Designing a minibinder for a DUF4326 protein

The target is a DUF4326 domain-containing protein from an unclassified Caudoviricetes virus. Its sequence, which may cover just one domain, is: MTAKGRVLNMKRDGYPADAVCIDRGTAYGNPYVIGVHGKTRDEVCDLHMEYARKRAAENPAWLEYLRGKDIVCYCKPKRCHGDNYTILLYGDAS

The starting design is a minibinder of 88 residues: GPKIERYRAMVVDAKTGEVIKKDMDFEAEDMDDMNDKSDELIVKTVMAEGYYDIWAMRSKPDSKGNVRVNVMVDGIFKFIAFIINLNQ

Predicted structure:
């Protein structure tokens, strides 16, 4: 049985042993910056979705590494690029 | 509500230590807000130096909330930013 990974806020929720950090210092960071590439969090997360789709299509192993693992950021409960990984891995953000 | 803290950002050349821009003060309500605001300041500073392909790789915050950011431009590590929590 493969459990879906959660998107966690490492300060609020802790940092589980198997979790992968998706902050901007990692291979899973959002390259788009509010105030530079878009005016709002939604805009940069939308840009990230298209970026992540393209990257996963070019190198599926990059995205598949996250499957079944919790991913951690500082964003939640605000919308976060981690939500995009959940959509790409498990389907609609149910 | 969230606790507002004050921060100061500075960008230097990674090789020479030359100060590119300093005393960029801002307030943030949490670490996510701090990351967003500091990313904007850093990227705009580096863009003013003539670079477009910018990737800011930040450290985890230390116990005081301070962060170091290694800035890659065109695939090369060229700048460092320091973000200091002024409330600590």

The site is mostly loops, with positive charges at target Arg24, Arg41 and Lys78 and nonpolar surface at target Val33, Val36 and Tyr74. The binder approaches it mainly with its first helix. Below, target residues are always marked as such, and all others belong to the binder. Every structure and binding effect here comes from computation, not from experiment.

What happens with asparagine in place of Asp36 and proline in place of Arg58?

Prediction: The modelled interaction gets much stronger, and this mutant becomes the running best. On the helix, position 36 trades a salt bridge with target Arg41 for contact with target Ile34. In a loop, Pro58 rests against target Arg24, which the arginine only grazed, and Asn35 gains packing and a hydrogen bond there too. Either swap could be responsible.

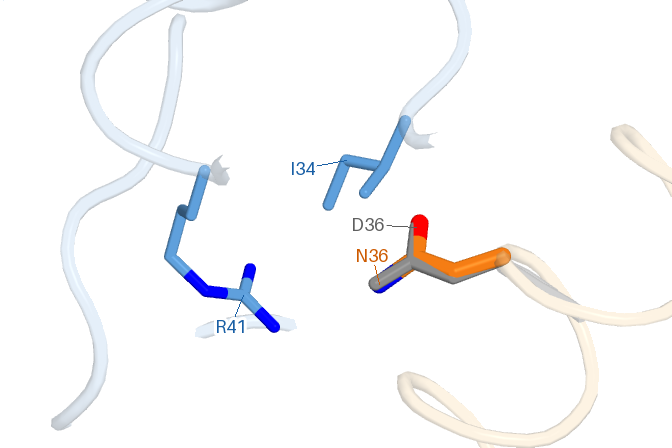
Asparagine in place of Asp36, with the old side chain gray, the new one orange, and target Ile34 and Arg41 blue. The close-ups each come from a single predicted structure, whose polar contacts are dashed; the discussion ignores those that don't recur across predictions.

What if arginine returns in place of Pro58?

Prediction: This mutant is predicted to bind worse, so proline stays. Position 58 again only brushes target Arg24, and Asn35 loses its hold on that residue. This isolates a benefit of proline, which may steady the loop or avoid setting one positive charge beside another.

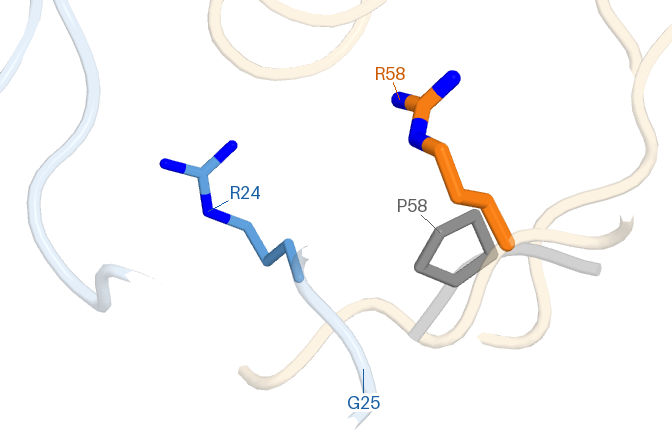
Arginine in place of Pro58, near target Arg24 and Gly25.

How does the binder fare with alanine in place of Met31 and threonine in place of Asp33?

Prediction: It is far less likely to bind, by the model, which cannot place it reliably. Of these helix residues, Met31 lay against target Tyr74, while Asp33 hardly reached target Lys78. Alanine may be too small to cover the ring, though the two effects are not separated.

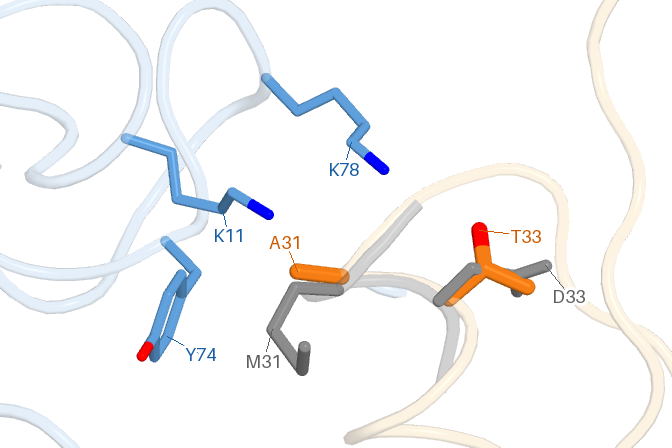
Alanine in place of Met31 and threonine in place of Asp33, laid onto the earlier pose, with target Lys11, Tyr74 and Lys78.

What about asparagine in place of Asp33 and alanine in place of Val69?

Prediction: The modelled interaction gets weaker. Asp33 had a glancing contact with target Lys78, as did Val69, on the fourth strand, with target Arg24. Neither replacement keeps steady contact. Asn36 also leaves target Ile34, and a new hydrogen bond from Trp55 to the backbone of target Arg24 apparently does not compensate.

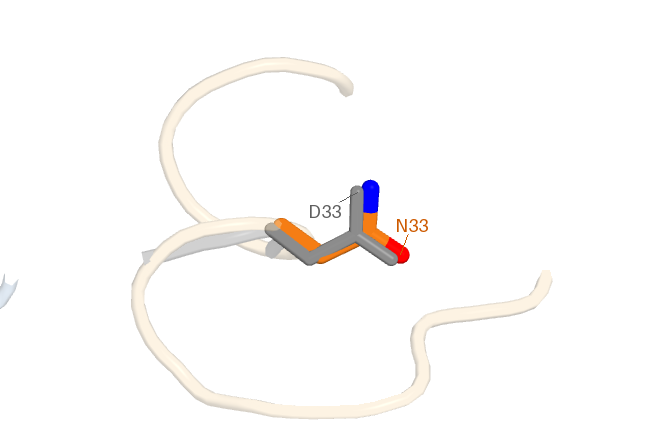
Asparagine in place of Asp33, with no target residue near enough to draw.

What comes of aspartate in place of Glu40 and leucine in place of Val69?

Prediction: Binding is predicted to be much worse, and no dependable pose emerges. Glu40, on the helix, had rested on target Gly35. Both swaps preserve chemical character, so shorter reach at 40 or extra bulk at 69 may be the cause.

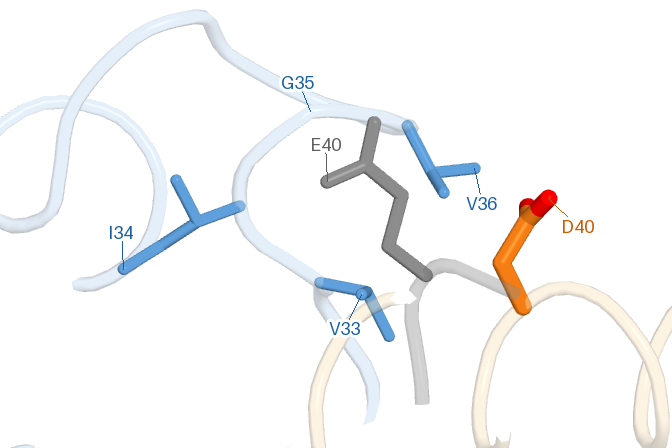
Aspartate in place of Glu40, beside target Val33 through Val36.

And with tyrosine in place of Asp32 and histidine in place of Asn35?

Prediction: By the model, binding is far less likely, with no trustworthy arrangement of the pair. Asp32 formed salt bridges from the helix to target Arg41 and Lys78, which neutral tyrosine cannot replace. That is a plausible cause, although histidine may also disturb the hydrogen bond from position 35 to target Arg24.

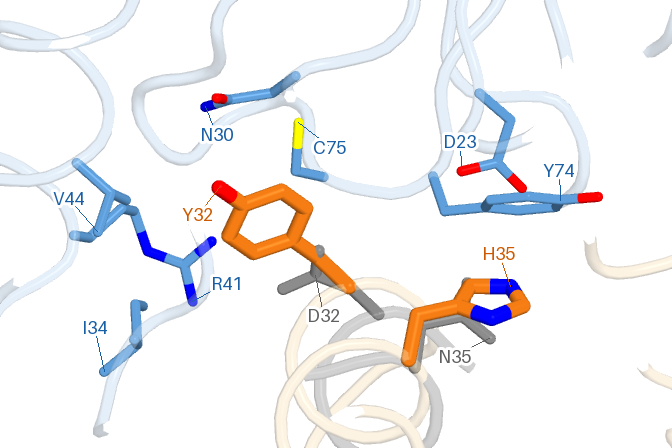
Tyrosine in place of Asp32 and histidine in place of Asn35, among target residues including Asp23, Arg41, Tyr74 and Cys75.

What does leucine in place of both Asp39 and Val43 do?

Prediction: The modelled interaction becomes far weaker, and the binder's position is uncertain. Along the helix, Asp39 had paired with target Arg24, and Val43 had touched target Val36. Leucine removes the charge at the first position and may crowd the second.

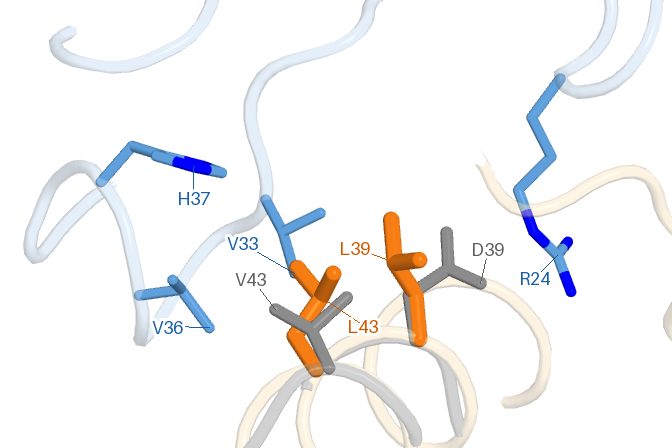
Leucine in place of Asp39 and Val43, laid onto the earlier pose, with target Arg24, Val33, Val36 and His37.

How about phenylalanine in place of Asn36 and aspartate in place of Val69?

Prediction: This mutant is predicted to bind far worse and yields no reliable complex. Asn36 had sat against target Ile34, where a large ring may not fit. Val69 scarcely met the target, so a charge there might instead upset the binder's own fold.

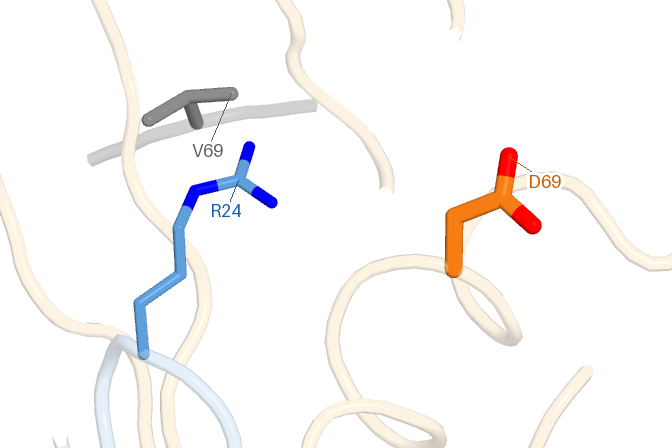
Aspartate in place of Val69, laid onto the earlier pose, with target Arg24.

What follows from tyrosine in place of Met31 and isoleucine in place of Ala56?

Prediction: The design is predicted to bind better, and both swaps join the running best. Tyr31 keeps contact with target Tyr74 and also reaches target Lys11. On the third strand, where alanine made only faint contact, Ile56 lies against target Arg24 and forms a backbone-to-backbone hydrogen bond with target Gly25. The larger side chains may fill the interface better, despite some lost packing by Asp32, Asp39 and Trp55.

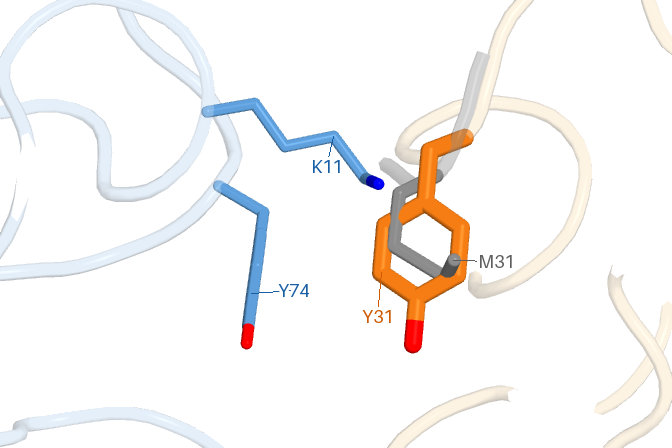
Tyrosine in place of Met31, with target Lys11 and Tyr74.

What is the effect of lysine in place of Trp55?

Prediction: The modelled interaction gets stronger, making this the running best. Both residues, on the third strand, touch target Gly25, so that contact does not explain the gain. Small adjustments elsewhere may: Glu29 gains a salt bridge with target Lys78, Asp39 shifts its packing from target Val33 to target Arg24, and Pro58 moves from target Arg24 to target Gly25.

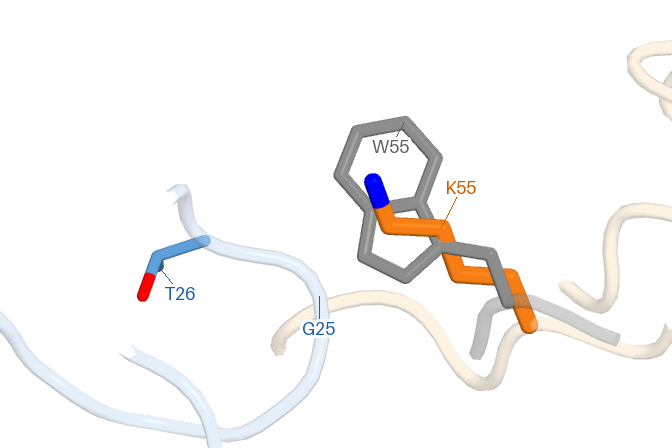
Lysine in place of Trp55, with target Gly25 and Thr26.

What happens with tyrosine in place of Asp39 and asparagine in place of Pro58?

Prediction: The mutant is much less likely to bind, by the model. Tyr39 touches target Arg24 and Val33 but has no salt bridge. Asn58 trades contact with target Gly25 for a hydrogen bond to target Asp23, and Ile56 loses its backbone bond. The new contacts seem poor substitutes for the old.

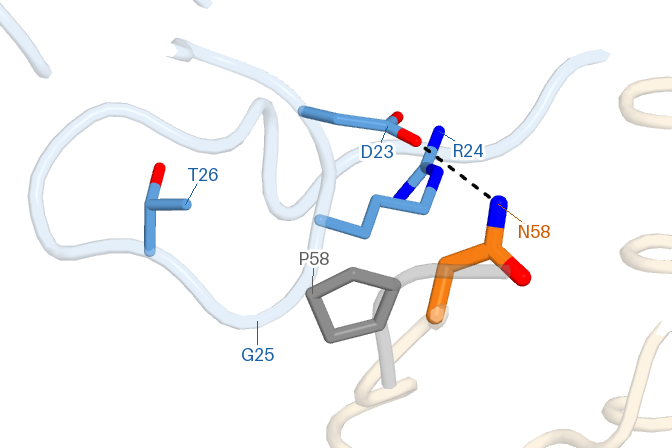
Asparagine in place of Pro58, beside target Asp23 through Thr26.

What if aspartate returns in place of Asn36, and alanine in place of Ile56?

Prediction: Predicted binding is far worse. Asp36 recovers its salt bridge with target Arg41 but leaves target Ile34, while Ala56 gives up close packing on target Arg24 and the backbone bond to target Gly25. Glu29 loses its salt bridge too, and Ser59 its hydrogen bond to target Arg24. A restored charge pair apparently cannot offset these losses.

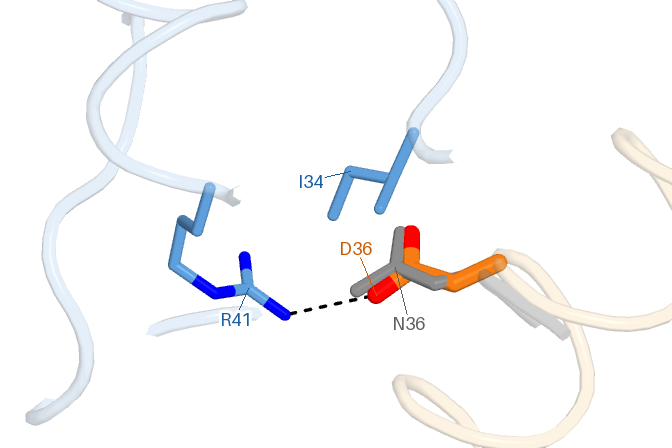
Aspartate in place of Asn36, with target Ile34 and Arg41.

How does the design respond to valine in place of Asn36 and methionine in place of Val43?

Prediction: The modelled interaction stays about the same, and the running best is unchanged. Val36 meets target Ile34 as asparagine did, and the longer Met43 reaches target Val33 as well as target Val36. Both positions seem to allow some variety when their packing survives.

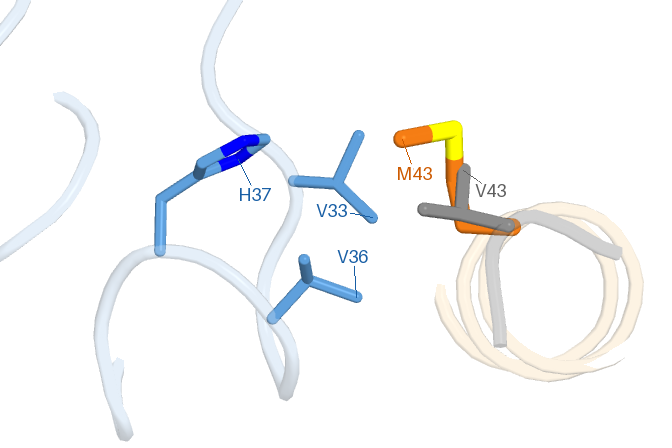
Methionine in place of Val43, with target Val33, Val36 and His37.

What about aspartate in place of Asn35 and methionine in place of Glu40?

Prediction: This mutant is predicted to bind much worse. Asp35 adds a salt bridge with target Arg24 but sits near target Asp23, which probably repels it. Met40 extends its contact from target Gly35 to target Val36. The binder shifts, breaking the contacts of Glu29 with target Lys78, Tyr31 with target Lys11 and Val43 with target Val36.

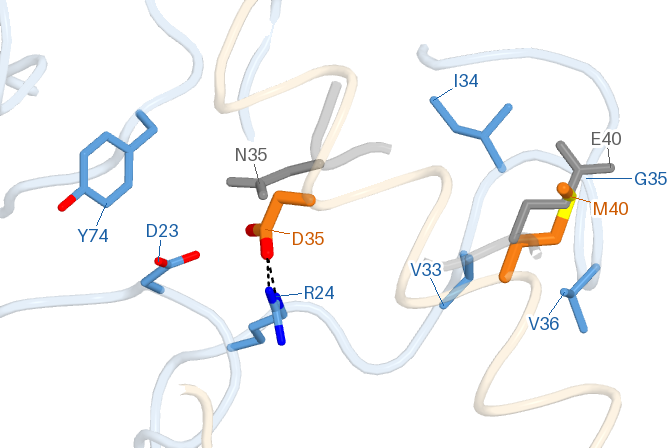
Aspartate in place of Asn35 and methionine in place of Glu40, among target residues including Asp23, Arg24, Gly35 and Val36.

What comes of arginine in place of Glu40 and lysine in place of Pro58?

Prediction: The modelled interaction weakens sharply. Arg40 still meets target Gly35, but Lys58 leaves target Gly25 and only skims target Arg24. Asn35, Lys55 and Ser59 also lose contacts with that target loop. Added positive charge may suit this already positive site poorly, and the binder's loop may loosen without proline.

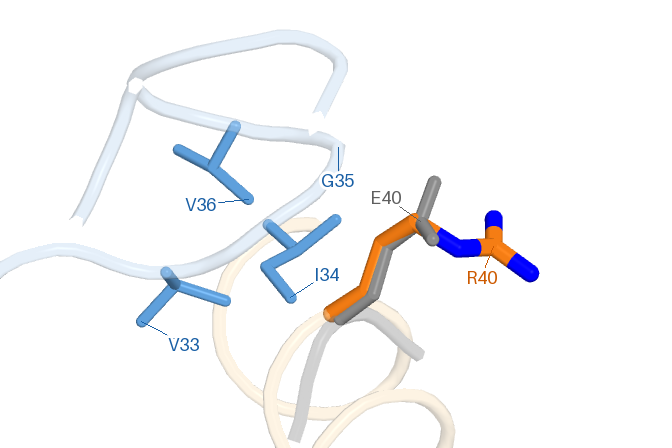
Arginine in place of Glu40, beside target Val33 through Val36.

What does leucine in place of Ile56 do?

Prediction: By the model, binding is about equally likely, so isoleucine stays. Leucine loses the packing against target Arg24 but keeps the backbone bond to target Gly25, suggesting that this bond matters more than the exact branching of the side chain.

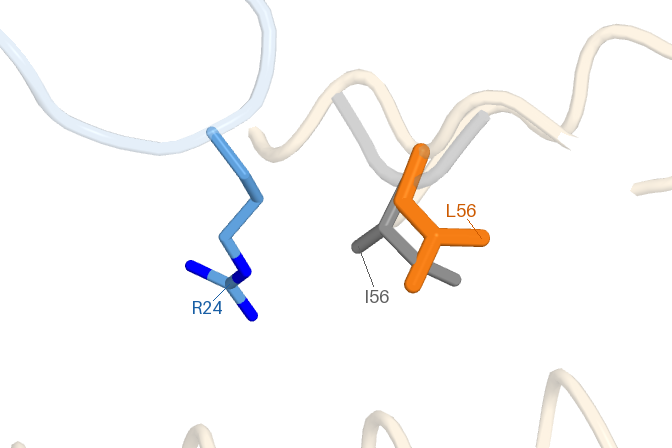
Leucine in place of Ile56, with target Arg24.

How does the binder fare with phenylalanine in place of Met47 and tyrosine in place of Ile56?

Prediction: It is predicted to bind far worse, with no convincing placement on the target. Met47, on the helix, only grazed target Val36, whereas Ile56 fitted against target Arg24 and Gly25. A ring at 56 may be too bulky, but the swap at 47 could also contribute.

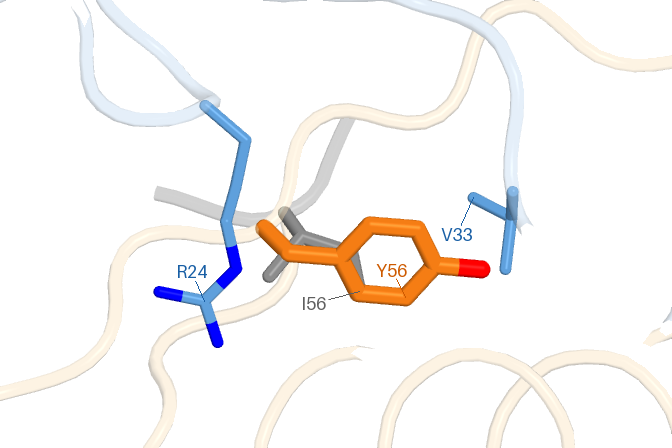
Tyrosine in place of Ile56, laid onto the earlier pose, with target Arg24 and Val33.

The overall best design carries Tyr31, Asn36, Lys55, Ile56 and Pro58. It is predicted to bind far better than the start, with a confidently modelled interface. Its sequence is: GPKIERYRAMVVDAKTGEVIKKDMDFEAEDYDDMNNKSDELIVKTVMAEGYYDIKIMPSKPDSKGNVRVNVMVDGIFKFIAFIINLNQ

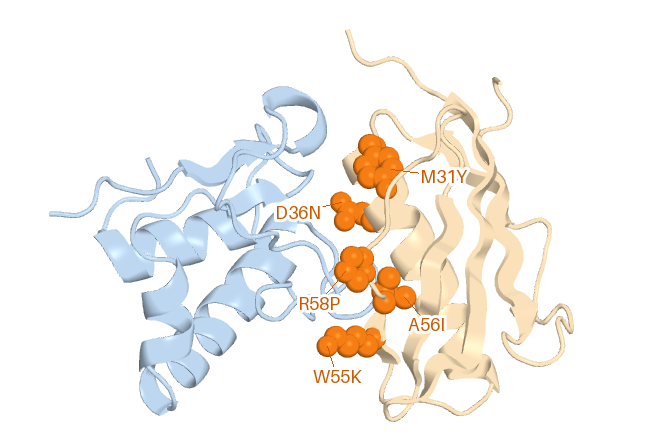
The whole final complex, with the target pale blue, the binder pale orange and the side chains that differ from the start as orange spheres.

The predictions favor acidic side chains facing the target's positive charges: Glu29 and Asp30 at target Lys78, Asp32 between target Arg41 and Lys78, and Asp39 at target Arg24. Around these, they favor a large residue such as tyrosine at 31, neutral asparagine at 35, a compact neutral residue at 36, glutamate at 40 and a nonpolar residue at 43. Facing target Arg24 and Gly25, they favor lysine over tryptophan at 55, isoleucine or leucine at 56 with its backbone hydrogen bond, and proline at 58.

They disfavor removing the acids at 32 and 39, placing an acid near target Asp23, putting positive charge at 58, shrinking 31 or 56 to alanine, adding rings at 36 or 56, and replacing Val69. Only the preferences for Lys55 and Pro58, and the tolerance of Leu56, rest on single swaps. The others are inferred from paired swaps or modelled contacts.